The target is an anti-sigma factor antagonist from Acidobacteriota.

Target sequence: MLVEFENQGDVCVLRLHGRFATGRDSSYLRAKTDELKSSGSCKVLADFSQVDYIDSTGIGFLIAIYTSILRNPRGRFVLANLNRRVREVLELTRLANVMPIYPSVESAFEALRETQASKQAS

Starting antibody Fv, numbered sequentially along its heavy (HC) and light (LC) chains: VH: EVKLEESGGGLVQAGGSMKLSCVASGFTFRNHLMNWVRQSPEKGLEWVAEILSKQLGYATHYAESVKGRFSISRDDSRSTVYLQMNNLRAEDTGIYYCTRNEIIGGKLNIYWGQGTSVTVSS VL: DIVLTQSPASLAVSPGQRATISCRPSESLSSDGRSLINWFQQKPGQPPKLLIYAASRLASGVPARFTGSGSGTDFSLNIHPMEEDDIAMYFCQQISRYPLTFGGGTKLEIK

The two are predicted to dock like this:
Amino acid sequence: MLVEFENQGDVCVLRLHGRFATGRDSSYLRAKTDELKSSGSCKVLADFSQVDYIDSTGIGFLIAIYTSILRNPRGRFVLANLNRRVREVLELTRLANVMPIYPSVESAFEALRETQASKQAS
Amino acid sequence: EVKLEESGGGLVQAGGSMKLSCVASGFTFRNHLMNWVRQSPEKGLEWVAEILSKQLGYATHYAESVKGRFSISRDDSRSTVYLQMNNLRAEDTGIYYCTRNEIIGGKLNIYWGQGTSVTVSS
Amino acid sequence: DIVLTQSPASLAVSPGQRATISCRPSESLSSDGRSLINWFQQKPGQPPKLLIYAASRLASGVPARFTGSGSGTDFSLNIHPMEEDDIAMYFCQQISRYPLTFGGGTKLEIK
Repeated sequence: MLVEFENQGDVCVLRLHGRFATGRDSSYLRAKTDELKSSGSCKVLADFSQVDYIDSTGIGFLIAIYTSILRNPRGRFVLANLNRRVREVLELTRLANVMPIYPSVESAFEALRETQASKQAS
Repeated sequence: EVKLEESGGGLVQAGGSMKLSCVASGFTFRNHLMNWVRQSPEKGLEWVAEILSKQLGYATHYAESVKGRFSISRDDSRSTVYLQMNNLRAEDTGIYYCTRNEIIGGKLNIYWGQGTSVTVSS
Repeated sequence: DIVLTQSPASLAVSPGQRATISCRPSESLSSDGRSLINWFQQKPGQPPKLLIYAASRLASGVPARFTGSGSGTDFSLNIHPMEEDDIAMYFCQQISRYPLTFGGGTKLEIK
């Protein structure tokens, strides 16, 4: 699994490539989580367009990001471009209850902007 | 080597209380949601309760038939999930299983214990 | 609560033939094309075993003669060819909405 960060405005986009595998990926993904945390980003969008499936290693990574970002009350973590198989896994594990899923990166950006505007208006 | 072992069942009078335990081994317990499912000849399989991981706030959900009477909890340091059952009724009689969902190689697997028998006498 | 109606309640099938079990939810389970229906097999004296998840996905270690299909309010489990080892109770379960619910079960026997 390769994780690349791409800042677009106040949103950090995680570009995910390959598959999650046990072992060395755990150390690598831990380091990437720490890198994201130290960047100070509180709006994170994970792009799954290059992810064919997810297992317990990938689930652990998503949970680690989720808990790190949502320590900030303004924190937001959203997912985009999930294929059907990956989406089913997130629903079967209940992660879809707490990580909003969008069909595209564009719709996820729109949702992040709308959520922020609603919070400020109230 | 994933094992789930239920205990604490037996005979109890209607209106009484009982606490079931399920000890898990062979995996990292704290990262997984857990369920209780019961089975009787009259009602078949019936989902009872679910508790999510610590990272998802230990959120709980209950079947309507047990809401307010049953309480699911967990102790991650002991790899144990509990079901506290109060104000027991005859219709609570059955075999109680604990279950755990896991994603292996991108496919769902569900582990079941052997069950513990609960009999509520009138 | 979403009620899952299984039919038939009992089914007898000769080895080599096709067995079909129906599961009908009281409400559509997926407005976006997702169908979170599981199918379980339970042999006497054993806990249930997962066969199919997400309506049509084969669980690990399950023979390909088990197939799941359907959407909305109409789901089925198909077993072809039927084998003597398939004598069991079969249950569907929905996990799309709380509370999670099971069907009433179908007893499959040798004819």

None of these antibodies was made or tested, and all structures and binding outcomes are computed predictions.

The first mutant changed HC arginine 30 to phenylalanine, HC glycine 105 to aspartate and LC leucine 100 to asparagine. HC Arg30 had no lasting contact with the target, the backbone of HC Gly105 hydrogen-bonded to target Arg85, and LC Leu100 only grazed target Arg94. The predicted result was a gain in binding over the starting antibody.

LC Asn100 now hydrogen-bonded to target Arg94, and LC Tyr98 to target Asn97. The backbone bond at HC Asp105 switched to target Tyr53, HC Phe30 found no regular partner, and HC Leu56 lost target Val98. An amide plausibly suits a neighboring arginine better than leucine does, though no single mutation can be credited. This mutant became the parent sequence.

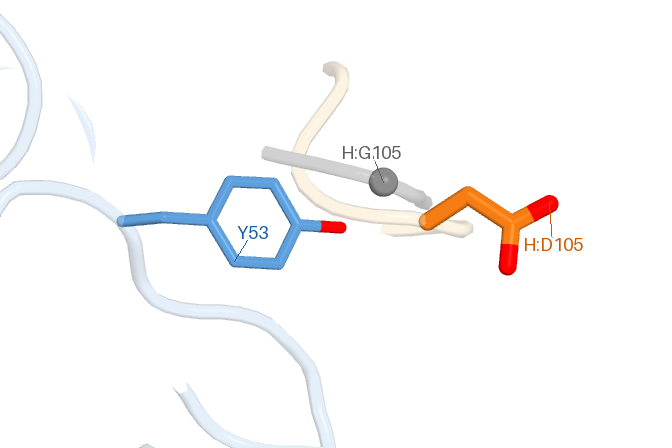
HC glycine 105 to aspartate beside target Tyr53, with the old residue in gray, the new one in orange and the target in blue. Here and below, any dashes link polar atoms that lie close in one sampled model; some don't hold up in repeat predictions, and the text doesn't count them.

Next came HC leucine 52 to valine, HC glycine 106 to serine and LC leucine 36 to phenylalanine. HC Leu52 lay against target Arg94, the HC Gly106 backbone hydrogen-bonded to target Tyr53, and LC Leu36 touched target Glu88 and Glu91. With these mutations, modelled binding was far worse.

HC Val52 kept its contact, HC Ser106 rested on target Tyr53 while bonding to the backbone of target Ile54, and LC Phe36 added target Leu92. However, LC Tyr98 and LC Asn100 lost their recently gained hydrogen bonds, and LC Ala54 left target Glu88. Those losses may have outweighed the additions.

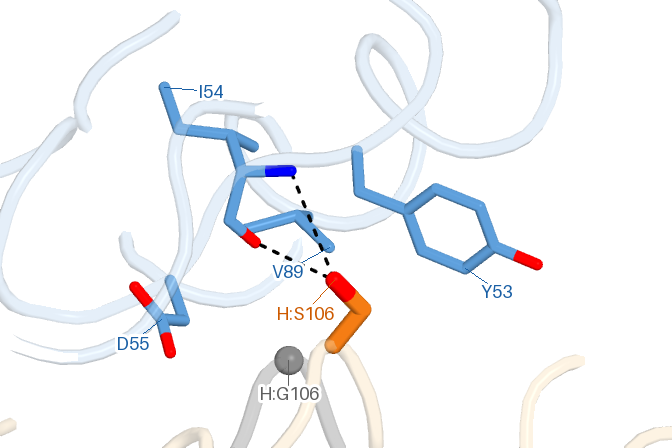
HC glycine 106 to serine, with target Tyr53, Ile54, Asp55 and Val89.

The third mutant combined HC glycine 106 to alanine, LC leucine 36 to methionine and LC arginine 57 to proline. HC Gly106 bonded to target Tyr53, and LC Leu36 met target Glu88 and Glu91. LC Arg57 formed a salt bridge with target Glu88 while lying against the similarly charged target Arg85. Versus the parent sequence, this was predicted to be a much weaker binder.

No reliable binding geometry emerged. Proline cannot keep the salt bridge and restricts the backbone, which may have contributed.

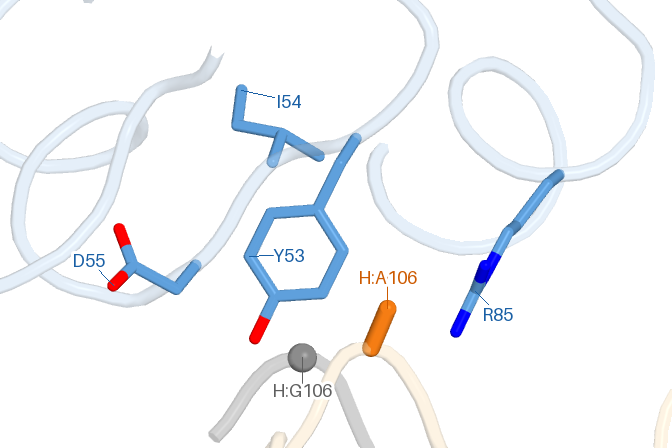
HC glycine 106 to alanine, with target Tyr53, Ile54, Asp55 and Arg85.

HC aspartate 105 to glutamate was then tried with HC leucine 108 to asparagine and LC leucine 36 to lysine. HC Asp105 made its backbone bond to target Tyr53, HC Leu108 sat on target Leu92, and LC Leu36 touched target Glu88 and Glu91. Built into the parent sequence, the mutations greatly loosened predicted binding.

The complex was too uncertain to read contacts from. Lysine might look attractive beside two glutamates, but any benefit may have been outweighed by crowding, or by putting a polar asparagine against target Leu92.

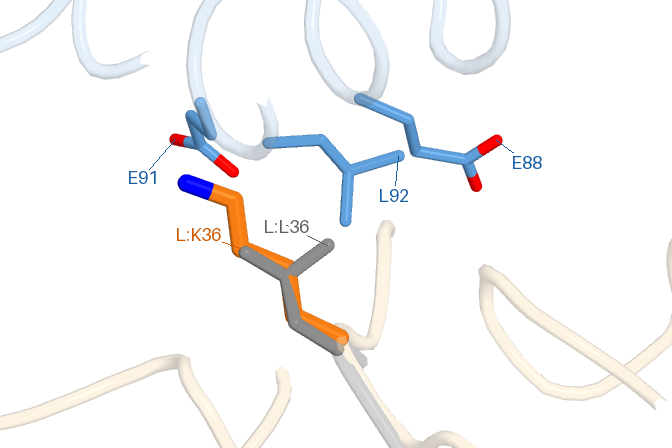
LC leucine 36 to lysine, overlaid on the parent sequence's pose, with target Glu88, Glu91 and Leu92.

The mutation of LC alanine 54 to lysine replaced a methyl group that touched target Glu88. Checked in silico, it looked like a major downgrade.

The antibody could not be placed on the target with confidence. Although the charges are complementary, there was probably too little room for a long side chain.

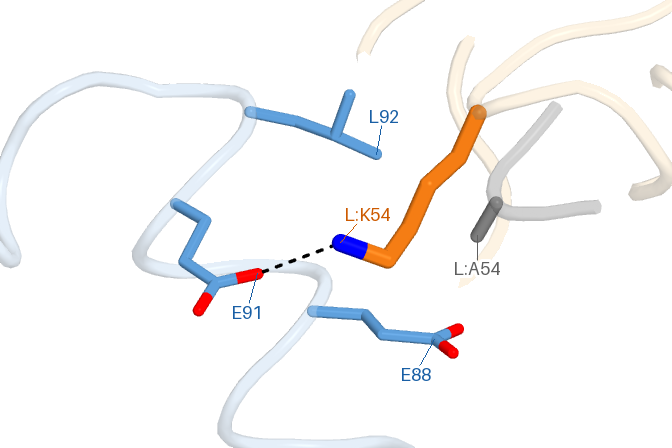
LC alanine 54 to lysine, with target Glu88, Glu91 and Leu92.

HC asparagine 109 to lysine altered a CDR-H3 residue with no persistent target contact. Given this mutation, the antibody was expected to surpass the parent sequence in binding.

HC Lys109 made no persistent contact either, so the contacts do not explain the gain, though an effect on loop shape or overall charge is possible. The mutation joined the parent sequence.

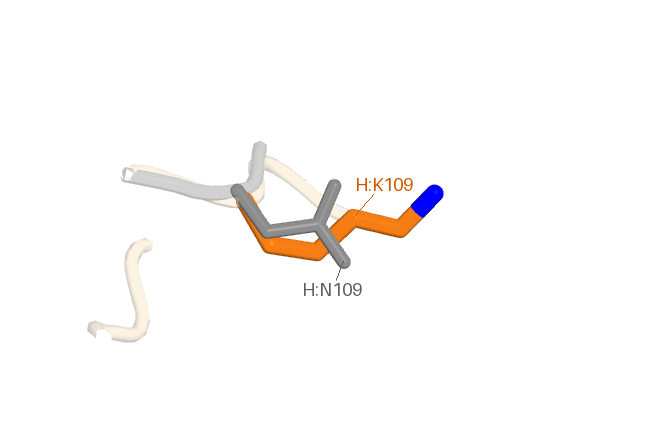
HC asparagine 109 to lysine, with no target residue near enough to show.

HC phenylalanine 29 to leucine, in CDR-H1, also changed a residue without a regular partner on the target. Here the computed result was roughly parity with the parent sequence.

HC Leu29 likewise stayed off the target, and one hydrophobic residue presumably stood in for another. The mutation was not kept.

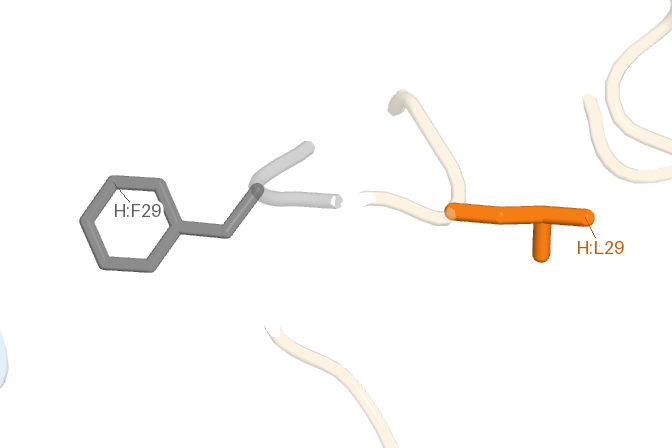
HC phenylalanine 29 to leucine, with the earlier antibody overlaid on the new pose and no target residue in range.

The next mutant carried HC glutamine 55 to proline, HC glycine 106 to serine and LC asparagine 100 to alanine. HC Gln55 leaned on target Ile63 and Thr67, while HC Gly106 and LC Asn100 hydrogen-bonded to target Tyr53 and Arg94, respectively. Under these mutations, predicted binding was much worse.

There was no trustworthy structure to inspect. Alanine lacks the amide that could bond to target Arg94, and the other two mutations may have distorted their loops.

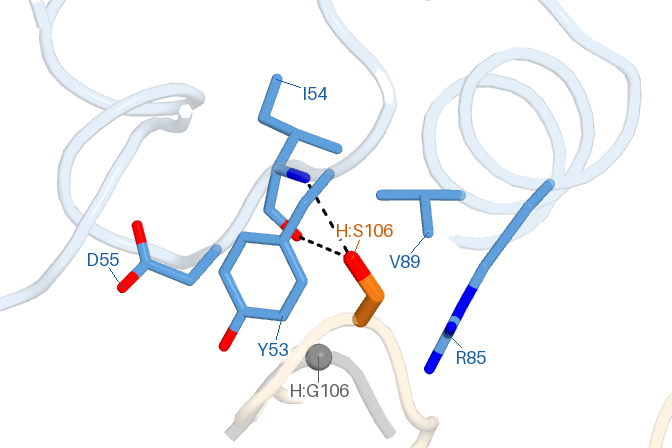
HC glycine 106 to serine, with target Tyr53, Ile54, Asp55, Arg85 and Val89.

HC isoleucine 103 to glutamine came with HC glycine 106 to leucine and LC arginine 34 to glycine. HC Ile103 nestled among target Ile59, Val89 and Thr93, HC Gly106 bonded to target Tyr53, and LC Arg34 formed a salt bridge with target Glu91. Compared with the parent sequence, the mutant was modelled as by far the weaker binder.

Its placement was uncertain. A polar group on a largely hydrophobic patch, bulk in place of glycine and a deleted salt bridge are all plausible causes.

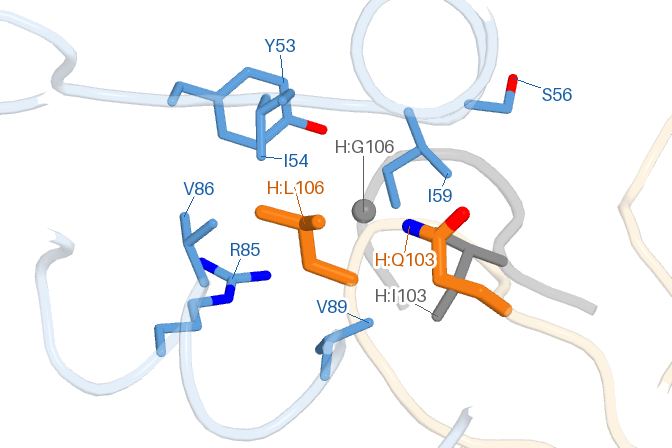
HC isoleucine 103 to glutamine and HC glycine 106 to leucine, with target residues including Tyr53, Ile59 and Val89.

Another mutant changed HC leucine 33 to serine, HC asparagine 101 to glycine and HC leucine 108 to tyrosine. HC Leu33 rested on target Arg94 and HC Leu108 on target Leu92, while HC Asn101 had no stable contact. Engineered into the parent sequence, the mutations sharply weakened computed binding.

HC Ser33 merely brushed target Thr93, HC Gly101 remained unengaged, and HC Tyr108 kept target Leu92. Elsewhere, HC Leu56 regained target Val98, and LC Arg57 no longer sat near the like charge of target Arg85. Lost packing around target Arg94, or a more flexible CDR-H3, may have cost more than those changes returned.

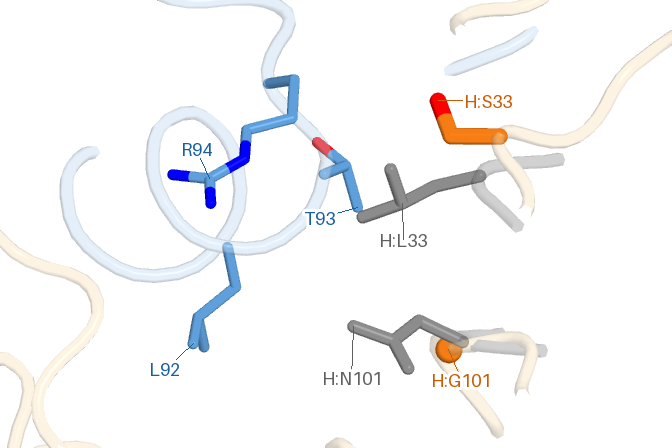
HC leucine 33 to serine and HC asparagine 101 to glycine, with target Leu92, Thr93 and Arg94.

HC glutamine 55 to glutamate was combined with LC serine 31 to aspartate and LC aspartate 32 to tyrosine. HC Gln55 touched target Ile63 and Thr67, LC Ser31 had no consistent partner, and LC Asp32 made a salt bridge with target Arg87. In silico, this looked like an upgrade.

HC Glu55 kept the same packing, and LC Asp31 stayed free. LC Tyr32 gave up the salt bridge but settled against target Asn83 and Arg84, hydrogen-bonding to the latter's backbone. That trade may explain the gain, since exposed salt bridges are often worth little, but it was not tried alone. All three mutations entered the parent sequence.

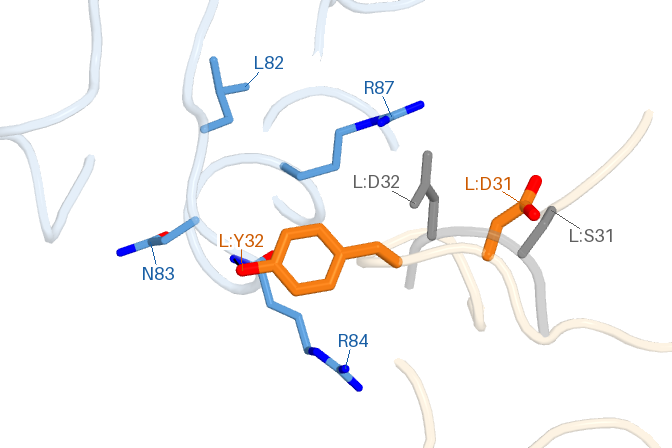
LC aspartate 32 to tyrosine and LC serine 31 to aspartate, with target Leu82, Asn83, Arg84 and Arg87.

HC leucine 52 to tryptophan enlarged a CDR-H2 side chain lying against target Arg94. The mutant was expected to fall far short of the parent sequence in binding.

HC Trp52 reached target Leu95 and Val98 as well as Arg94, but the antibody shifted. HC His32 picked up target Ile63 and Thr93, while HC Asn31 lost target Ile63 and HC Leu33 lost target Thr93 and Arg94. The large ring probably pushed its neighbors out of a better fit.

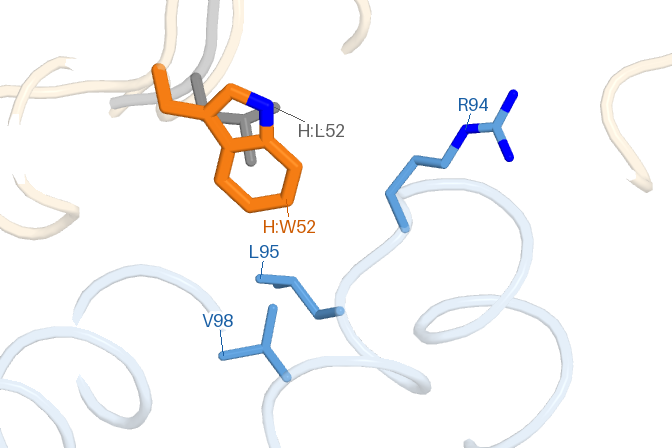
HC leucine 52 to tryptophan, with the earlier antibody overlaid on the new pose beside target Arg94, Leu95 and Val98.

Then came HC isoleucine 103 to valine, LC tyrosine 32 to phenylalanine and LC asparagine 100 to serine. HC Ile103 contacted target Ile59, Val89 and Thr93, LC Tyr32 held target Asn83 and Arg84, and LC Asn100 bonded to target Arg94. The predicted result was a large loss of binding relative to the parent sequence.

HC Val103 exchanged target Ile59 for Leu92, LC Phe32 moved to target Arg87 with no hydrogen bond, and LC Ser100 scarcely reached target Arg94. The antibody shifted, gaining some contacts but losing others, including that of HC Leu52 with target Arg94. Each conservative swap may have trimmed away a useful group.

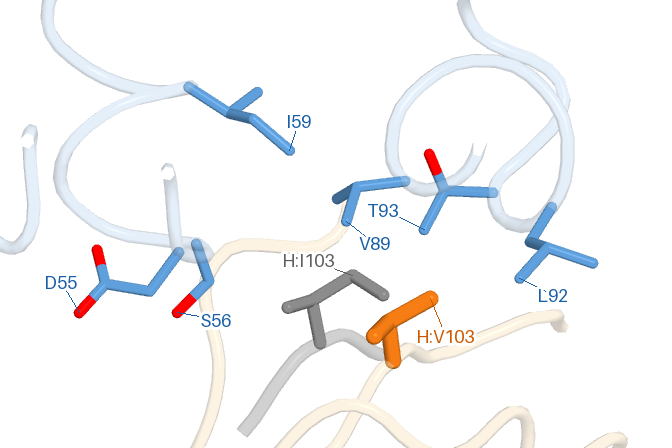
HC isoleucine 103 to valine, with target residues including Ile59, Val89, Leu92 and Thr93.

HC isoleucine 103 to threonine changed only the residue sitting among target Ile59, Val89 and Thr93. With this mutation, computed binding was far worse.

No dependable bound structure was found. Threonine is branched like isoleucine but smaller and polar, suggesting that the patch needs both reach and hydrophobicity. The mutants containing glutamine and valine here fit that reading.

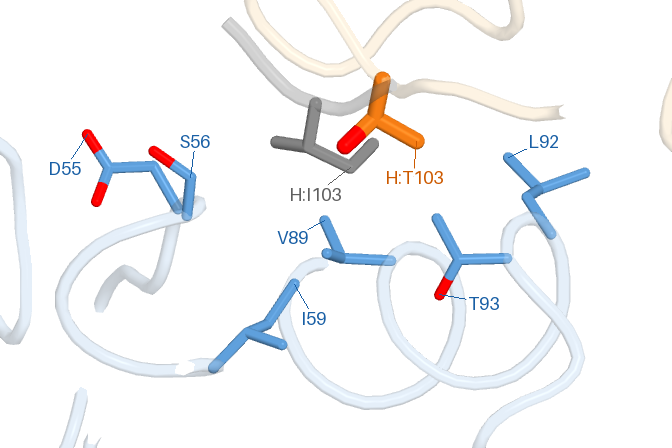
HC isoleucine 103 to threonine, with target residues including Ile59, Val89 and Thr93.

HC glycine 106 to serine was also tried with LC glycine 33 to proline and LC tyrosine 98 to glutamate. HC Gly106 bonded to target Tyr53, and LC Gly33 skimmed target Arg84, Arg87, Glu88 and Glu91. LC Tyr98 lay against target Arg94, hydrogen-bonding to it and to target Asn97. Against the parent sequence, the mutant was predicted to bind much more weakly.

Its contacts could not be reliably assigned. Glutamate could pair with arginine, but losing the aromatic ring and two flexible glycines may have mattered more.

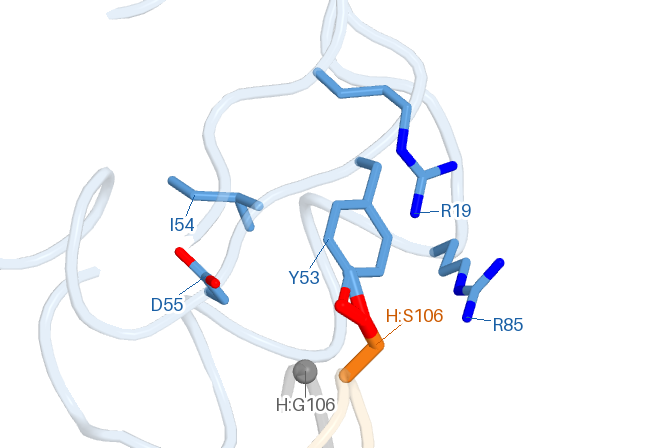
HC glycine 106 to serine, with target Arg19, Tyr53, Ile54, Asp55 and Arg85.

The best design overall was the eleventh mutant, which had a confidently modelled interface and was predicted to bind far better than the starting antibody. Its new residues were HC Phe30, Glu55, Asp105 and Lys109, and LC Asp31, Tyr32 and Asn100.

Final sequence: VH: EVKLEESGGGLVQAGGSMKLSCVASGFTFFNHLMNWVRQSPEKGLEWVAEILSKELGYATHYAESVKGRFSISRDDSRSTVYLQMNNLRAEDTGIYYCTRNEIIDGKLKIYWGQGTSVTVSS VL: DIVLTQSPASLAVSPGQRATISCRPSESLSDYGRSLINWFQQKPGQPPKLLIYAASRLASGVPARFTGSGSGTDFSLNIHPMEEDDIAMYFCQQISRYPNTFGGGTKLEIK

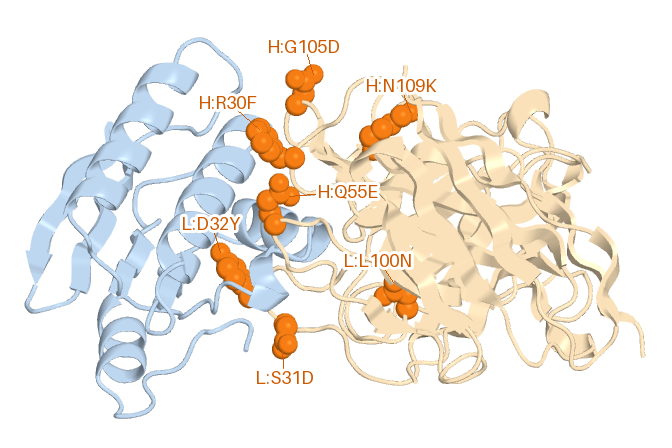
The final complex, with the target in pale blue, the antibody in pale orange and the mutated side chains as orange spheres.

The predictions favored hydrophobic side chains on the target's helices: HC Ile103 against target Ile59, Val89 and Thr93, and HC Leu108, LC Leu36 and LC Tyr53 around target Leu92. Target Arg94, in a loop, was best served by a mixture of packing from HC Leu33 and Leu52, a salt bridge from HC Glu50, and hydrogen bonds from LC Tyr98, LC Asn100 and the LC Ile95 backbone. Nearby, the favored design paired LC Arg34 and Arg57 with target Glu91 and Glu88, and set LC Tyr32 against target Asn83 and Arg84.

They argued most directly against a long, charged residue at LC 54, a bulky ring at HC 52 and a smaller, polar residue at HC 103. They also favored keeping HC Gly106 beside target Tyr53 and leucine at LC 36, although those positions were only ever changed alongside others.